Student: What is the ring that the nanobody gathers around, near the N terminus of this bacterial aldehyde-activating protein?

Target: MHYSSFCRCGQIQVNLSLPKPIDTYAPRACDCDFCTSRSASYLSDPDGMLQITKAEELEQLKQGSGQAIFWQCKSCHDLIGVTHEFKNGIQGTVNANLFAEGHELQSSIAVSPKTLSPEIKRERWREVWMKVKFTP

Starting nanobody: DVQLVESGGGLVQPGGSLRLSCAASGDISGLIVEGWYRQAPGKQRELVATINPSGYTNYADSVKGRFTISRDNAKNTVYLQMNSLRPEDTAVYYCNALIMIGWWKRTNYWGQGTLVTVSS

Here is the predicted structure of the unmutated complex.
Amino acid sequence: MHYSSFCRCGQIQVNLSLPKPIDTYAPRACDCDFCTSRSASYLSDPDGMLQITKAEELEQLKQGSGQAIFWQCKSCHDLIGVTHEFKNGIQGTVNANLFAEGHELQSSIAVSPKTLSPEIKRERWREVWMKVKFTP
Amino acid sequence: DVQLVESGGGLVQPGGSLRLSCAASGDISGLIVEGWYRQAPGKQRELVATINPSGYTNYADSVKGRFTISRDNAKNTVYLQMNSLRPEDTAVYYCNALIMIGWWKRTNYWGQGTLVTVSS
């Protein structure tokens, strides 16, 4: 199943590949101040893939322990996703609000990652996040 | 409500050219991007080219250097100039607009499609 969208100003294209239809997913809503202030919720599947084009038009933000990188559009500041670089590649999750199919998603699940150690966070990311590719 | 109407499809020989047009009507305040997709028989619909309101463009690798997307803002019309056409470009071409409705809802609008056939 393939889904595409763009940041609010249309510069950053996002392509999402999922093994199941998007309406079978419940996005994860993080309770940290950064995520709640943006009403952010996230989609991933370990068997999926996220491709982000026009990577030169992104800017990086670090939050919390600084292990995860938050990506937003330089121009419109729309949140694209969150990544971490493991030894065998980049994994991440995507902002569910980017997709027109978002109204078809199941109700979001509240999560509280701020209560976890850095090691436990990384292990959870390895289990639930998907491959991420940045392209020009 | 937004409506998209494509035109300019037809039959053309390999190496030939066509220009597709997509006229938009209705309220397009909130436009994020416009583009062209295509669907060949038995294949999934694929992105061909997009243009945003600032003029940023993006192209599928298979059409780079041959196709050019452009926009006439006064006419609310998007064009796809297709040069050096090949048999594998044969498809129904669909105009698309992604529009933010209100301040929160992304919505896709599609035209009915125009057939392009590249054959000797």

Tutor: That is the target's Phe6, on a strand. With each chain numbered sequentially, the binder's Val33, Thr50 and Leu98 rest against it. Just beyond, the binder's Ile32, Asn52 and Tyr56 meet the target's loop from Arg8 to Gln11, while Arg106 reaches out from CDR3 to the target's Asp78 and nearby backbone. All structures and binding verdicts here come from computation, not experiment.

Student: What does W104F do to the starting design?

Tutor: Predicted binding is reduced. Neither tryptophan nor the smaller phenylalanine at this CDR3 position holds a steady contact with the target, and the binder's Met100 actually gains packing against the target's Arg8. The contacts don't explain the loss.

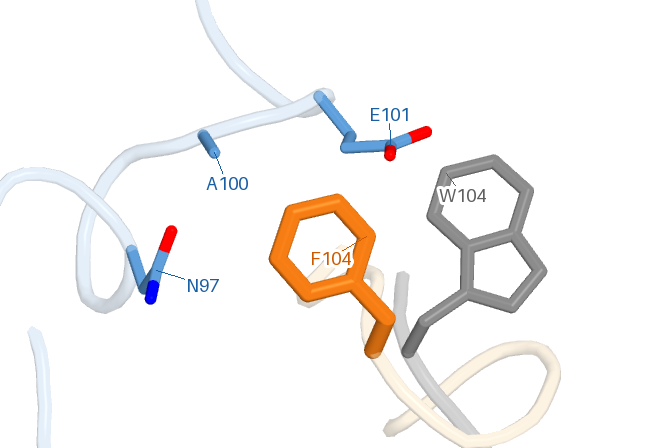
W104F near the target's Asn97, Ala100 and Glu101, with the old side chain gray, the new one orange and target residues blue. These views use one predicted model apiece and draw its polar contacts as dashes; the discussion ignores those that don't recur across predictions.

Student: What about T57S+N58L, in CDR2?

Tutor: The modelled interaction gets much weaker. In the starting design, the binder's Thr57 hydrogen-bonds through its backbone to the target's Lys54, and Asn58 grazes the target's Gln13, Thr53 and Lys54. The variant has no reliable placement. Leucine may suit those polar neighbours poorly, but either mutation could be responsible.

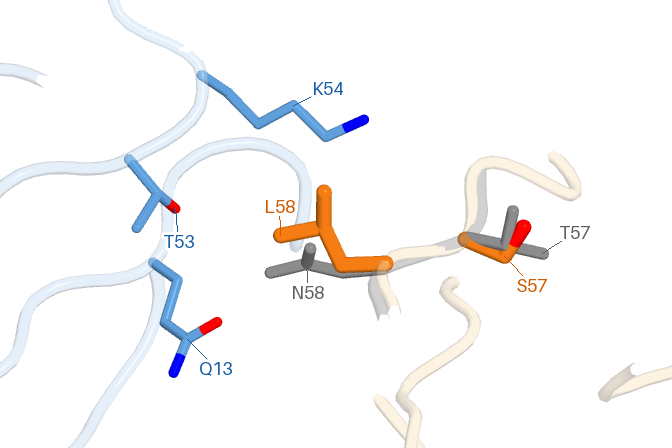
T57S+N58L overlaid on the earlier pose, with the target's Gln13, Thr53 and Lys54.

Student: And N58L+M100D?

Tutor: This underperforms badly in silico, and its binding mode is uncertain. The binder's Met100, in CDR3, only brushes the target's Arg8 beforehand. Aspartate might seem a natural partner for arginine, but no salt bridge can be established here. Sharing N58L with the previous design makes that mutation a suspect, without isolating it.

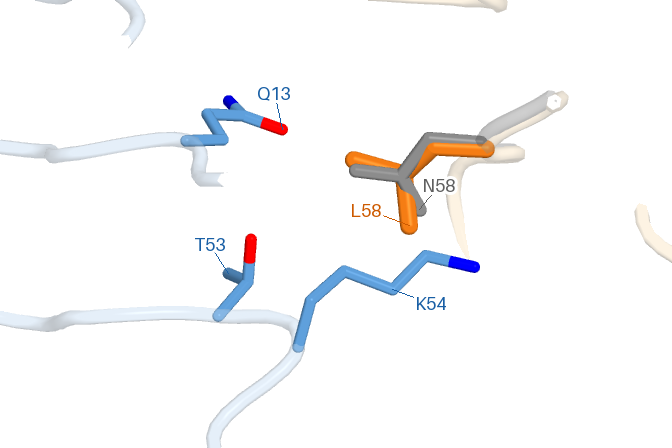
N58L overlaid on the earlier pose, with the target's Gln13, Thr53 and Lys54.

Student: How does L98Y fare?

Tutor: It is expected to hurt a great deal. The binder's Leu98 sits against the target's Phe6, and with tyrosine the complex cannot be modelled with confidence. A longer, rigid ring tipped with a hydroxyl probably fits poorly where leucine makes a compact hydrophobic contact.

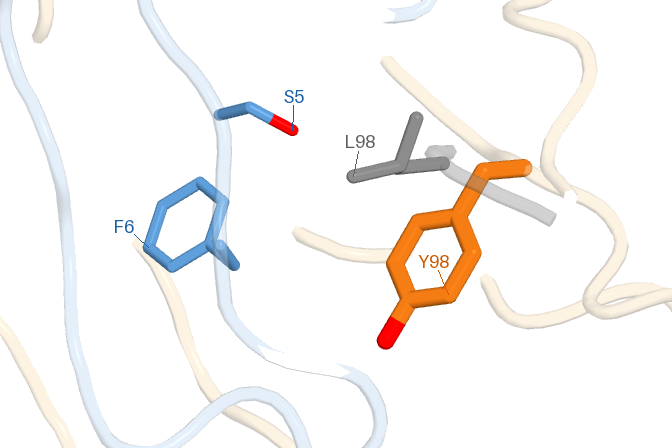
L98Y overlaid on the earlier pose, with the target's Ser5 and Phe6.

Student: What happens with Y56S+R106K?

Tutor: Predicted binding is reduced, so the start remains the best design so far. There, the binder's Tyr56 lies against the target's Gln11. Arg106 hydrogen-bonds to the backbone of the target's Phe6, Asn97 and Leu98, forms a salt bridge with its Asp78, and leans on its Leu98 and Ala100. The variant's position is uncertain, and this pair alone cannot separate the mutations.

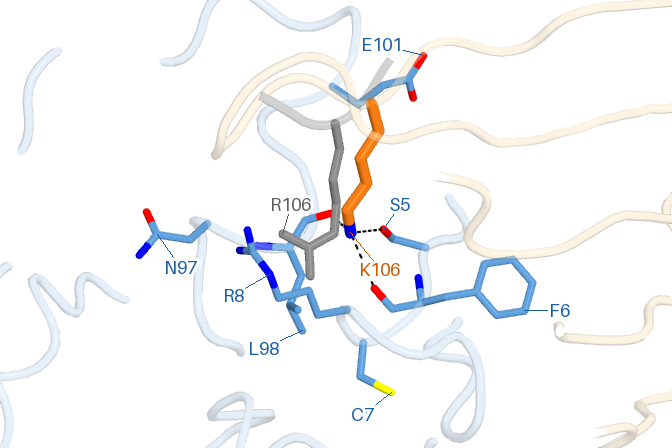
R106K with target residues including Phe6, Asn97 and Leu98.

Student: And Y56S by itself?

Tutor: The modelled interaction gets stronger, making this the best design so far. Tyrosine packs against the target's Gln11, whereas serine hydrogen-bonds to both Gln11 and Lys54, so a small hydroxyl seems better suited to this polar patch. The binder's Asn58 also settles against the target's Gln13, and its Met100 against Arg8. That points to R106K as the trouble in the previous pair.

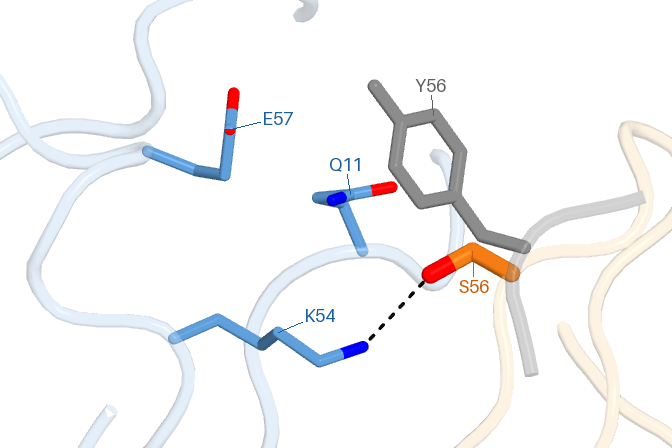
Y56S with the target's Gln11, Lys54 and Glu57.

Student: Keeping Y56S, what does E34M+W103P do?

Tutor: It outperforms that design in silico and becomes the best design so far. The binder's position 34, in CDR1, has no lasting target contact as glutamate or methionine. Trp103 in CDR3 has none either, but Pro103 hydrogen-bonds through its backbone to the target's Arg8, and neighbouring Trp104 now rests on the target's Arg38 and Ser39. Proline may hold the loop in a useful shape, though the credit belongs to the pair.

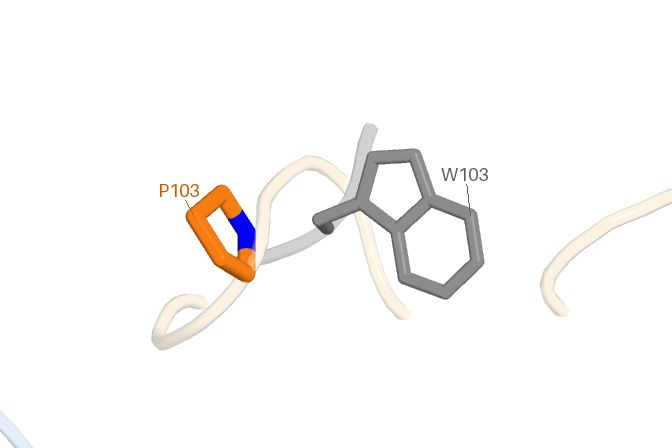
A close-up of W103P, with no target residue near enough to be drawn.

Student: With Y56S+E34M+W103P carried forward, what about R106F?

Tutor: Predicted binding is sharply reduced, with no trustworthy model of the complex. Phenylalanine has bulk, but its ring can neither donate arginine's hydrogen bonds to the target's backbone nor pair with the target's Asp78. That missing chemistry is the likely cause.

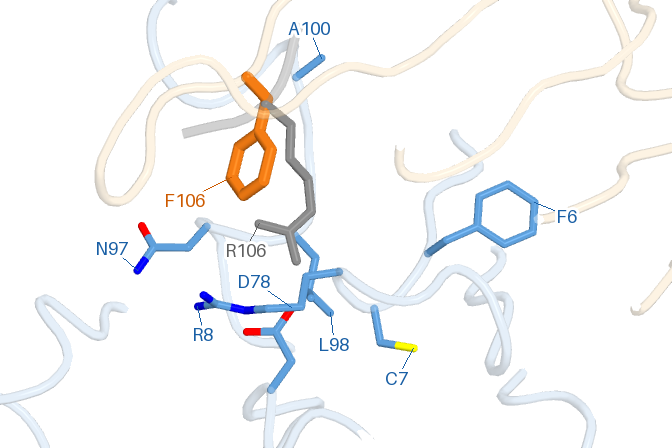
R106F overlaid on the earlier pose, with target residues including Phe6, Asp78, Asn97 and Leu98.

Student: What comes of N52D+N108F?

Tutor: The pair is expected to hurt severely, and the binder's placement becomes uncertain. Its Asn52, in CDR2, hydrogen-bonds to the backbone of the target's Cys9 and lies against Gly10, while Asn108 in CDR3 only skims the target's Ala100 and Glu101. Aspartate keeps asparagine's shape but swaps a hydrogen-bond donor for negative charge. That could matter, as could the added ring at 108.

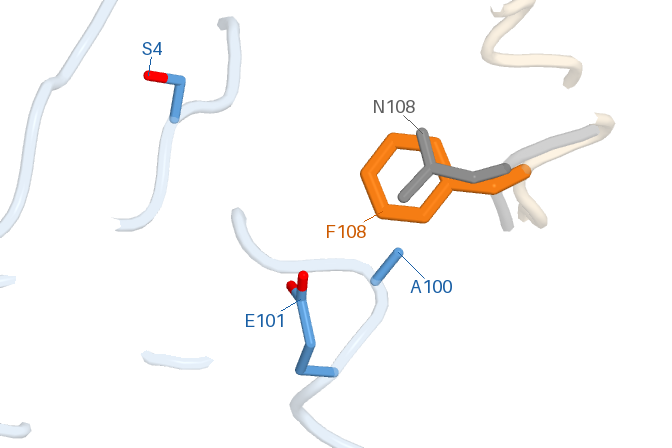
N108F overlaid on the earlier pose, with the target's Ser4, Ala100 and Glu101.

Student: How about T107G+N108Y?

Tutor: The modelled interaction gets far weaker, despite new contacts. The binder's Tyr108 goes from asparagine's glancing contact to a hydrogen bond with the backbone of the target's Ser4 and packing on its Gly102. Position 107 stays marginal, brushing the target's Glu101 instead of Ala100, and the binder's Lys105 shifts from the target's His103 to Glu101. Glycine might loosen CDR3, or the ring might displace it; the contacts alone don't account for the drop.

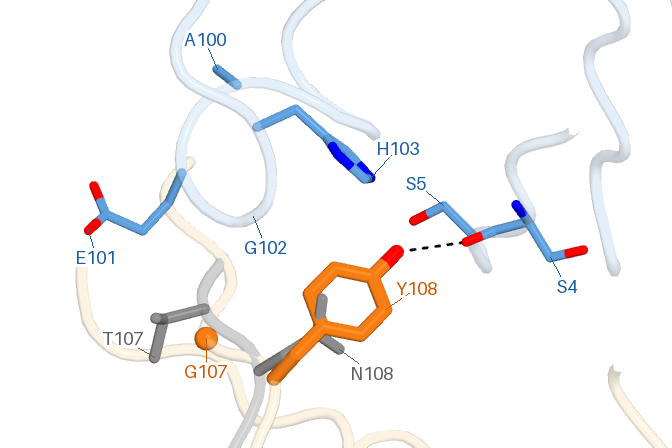
T107G+N108Y with target residues including Ser4, Ala100, Glu101, Gly102 and His103.

Student: And T57R+T107A?

Tutor: Predicted binding is essentially unchanged, so the best design so far stays. The binder's Arg57 keeps threonine's hydrogen bond to the target's Lys54, plausibly because it uses the binder's backbone. Ala107, like threonine, hardly reaches the target's Ala100. The binder's Asn58 loses a hydrogen bond to the target's Thr53, and its Lys105 leaves His103, with little net effect.

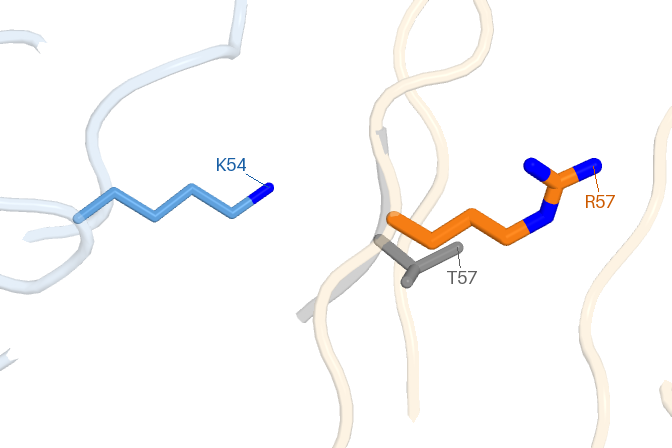
T57R beside the target's Lys54.

Student: What does R106N do?

Tutor: It underperforms by a wide margin in silico. The binder's Asn106 merely grazes the target's Glu101, giving up arginine's backbone hydrogen bonds and salt bridge. Elsewhere, the binder's Ser56 loses its bond to the target's Lys54, Pro103 loses its bond to Arg8, and Trp104 leaves Arg38 and meets Asn97. Asparagine is polar but short and neutral, and losing the anchor seems to unsettle the wider interface.

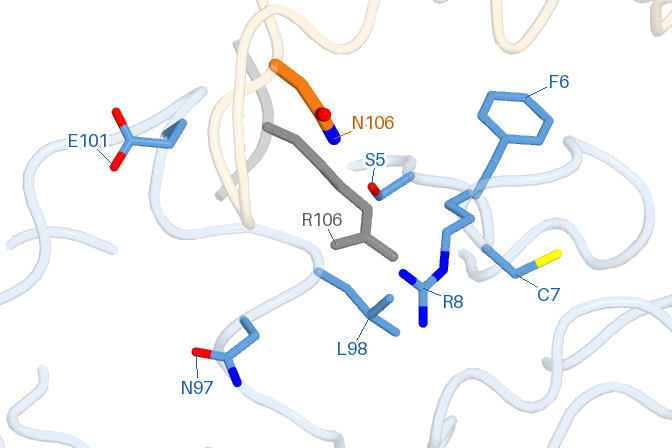
R106N with target residues including Phe6, Arg8, Asn97 and Glu101.

Student: And R106M?

Tutor: Here too the modelled interaction gets much weaker, with no dependable binding mode. Methionine resembles arginine's long, flexible stem, but offers no charge for the target's Asp78 and no donors for its backbone. Reach alone appears insufficient.

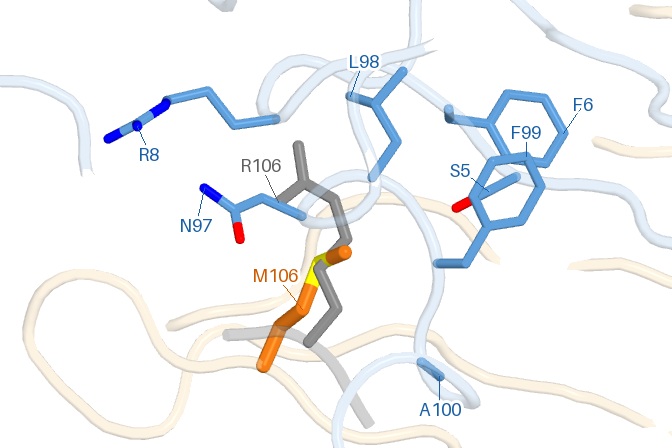
R106M overlaid on the earlier pose, with target residues including Phe6, Asn97 and Leu98.

Student: What is the outcome for V33G+T50E?

Tutor: Predicted binding is greatly reduced, and the model cannot place the binder reliably. Its Val33 in CDR1 covers the target's Phe6 and Gly10, and Thr50 in CDR2 also touches Phe6. Glycine removes a hydrophobic side chain, while glutamate would bring charge beside the ring. Either could spoil the fit.

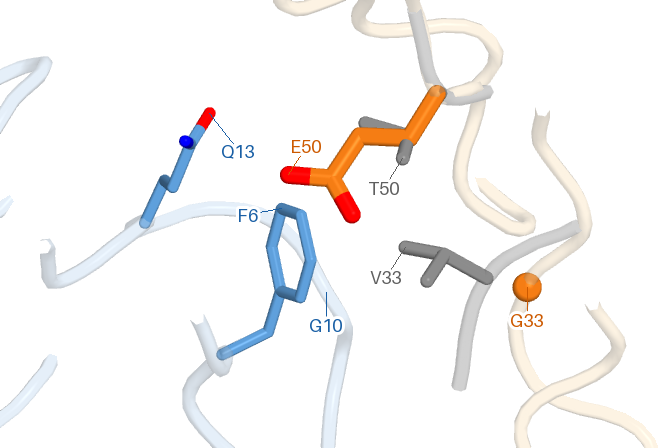
V33G+T50E overlaid on the earlier pose, with the target's Phe6, Gly10 and Gln13.

Student: What about V33D+L98P?

Tutor: This is expected to hurt heavily, again leaving the complex uncertain. Both original binder residues press against the target's Phe6. Aspartate is costly to bury beside a nonpolar ring, and proline shortens the side chain and may distort the base of CDR3, though their effects can't be separated.

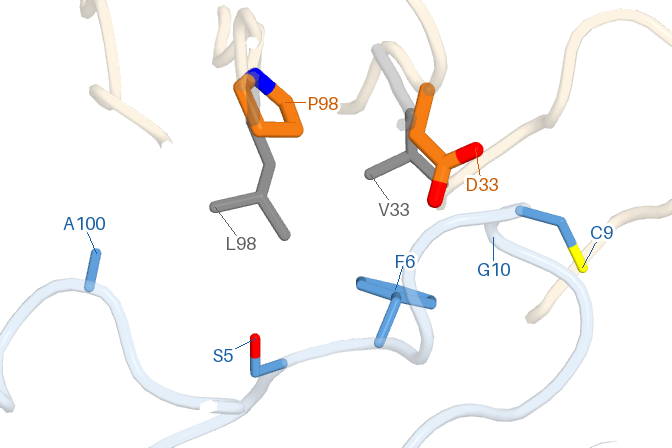
V33D+L98P overlaid on the earlier pose, with target residues including Phe6, Cys9 and Gly10.

Student: How does W104F+R106K compare?

Tutor: It markedly underperforms the best design so far in silico. The binder's Phe104 keeps tryptophan's contact with the target's Ser39 but trades Arg38 for Asn97. Lys106 still bonds to the backbone of the target's Phe6 and Leu98, yet loses the Asn97 bond, the Asp78 salt bridge and the packing on Leu98. The binder's Pro103 and Lys105 also let go of the target's Arg8 and His103, respectively. Lysine's amine seems unable to span what arginine's broad guanidinium does, although W104F may share the blame.

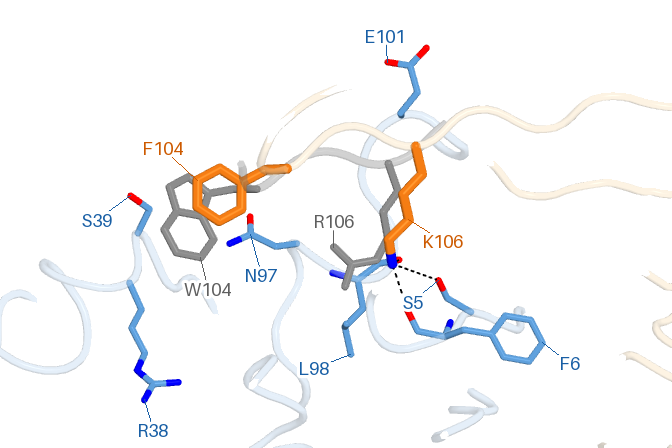
W104F+R106K with target residues including Phe6, Arg38, Ser39, Asn97 and Leu98.

Student: And I32Y+T50L?

Tutor: The modelled interaction gets far weaker, and no convincing arrangement emerges. Beforehand, the binder's Ile32 in CDR1 lies along the target's Arg8, and Thr50 against Phe6. Both replacements are larger, so crowding at either site is plausible.

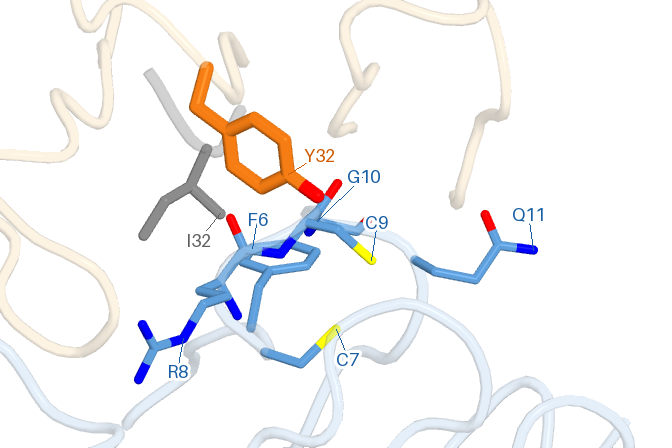
I32Y overlaid on the earlier pose, with the target's Phe6 through Gln11.

Student: Which design is best overall?

Tutor: The one carrying E34M+Y56S+W103P. Its predicted binding is greatly improved over the start, and its interface is modelled with confidence.

Final nanobody: DVQLVESGGGLVQPGGSLRLSCAASGDISGLIVMGWYRQAPGKQRELVATINPSGSTNYADSVKGRFTISRDNAKNTVYLQMNSLRPEDTAVYYCNALIMIGPWKRTNYWGQGTLVTVSS

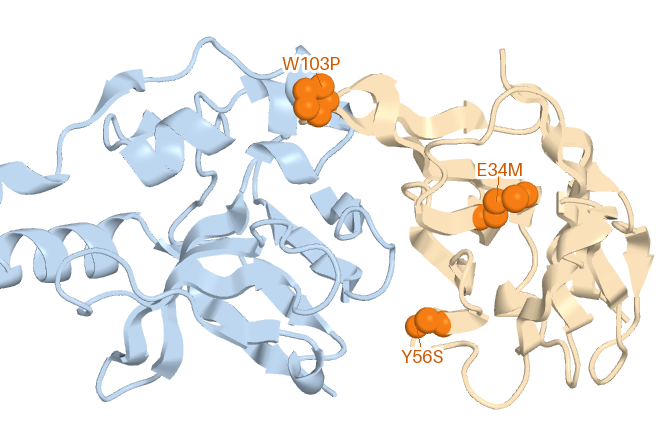
The whole final complex, with the target pale blue, the binder pale orange and side chains that differ from the start as orange spheres.

Student: So what does this target want from a binder?

Tutor: The predictions favor arginine at binder position 106, bonding to the backbone of the target's Phe6, Asn97 and Leu98 and pairing with its Asp78. Around the target's Phe6 ring they favor compact, uncharged side chains: the binder's Val33, Thr50 and Leu98.

In CDR2, they favor a small hydrogen-bonding serine at 56 for the target's Gln11 and Lys54, with asparagines kept at 52 and 58. The binder's Pro103, tested only together with Met34, accompanies a CDR3 whose Trp104 reaches the target's Arg38 and Ser39, while Ile32 and Met100 lie against Arg8. The binder's framework Gln44 also meets the target's Met1 and His2, though its contribution is untested. Binder positions 57 and 107 appear to tolerate some change.

The predictions argue most clearly against replacing the binder's Arg106, even with lysine, and against tyrosine at its position 98. On the weaker evidence of paired mutations, they also discourage charge or extra bulk around the target's Phe6, leucine at binder position 58 and aromatic rings at 108.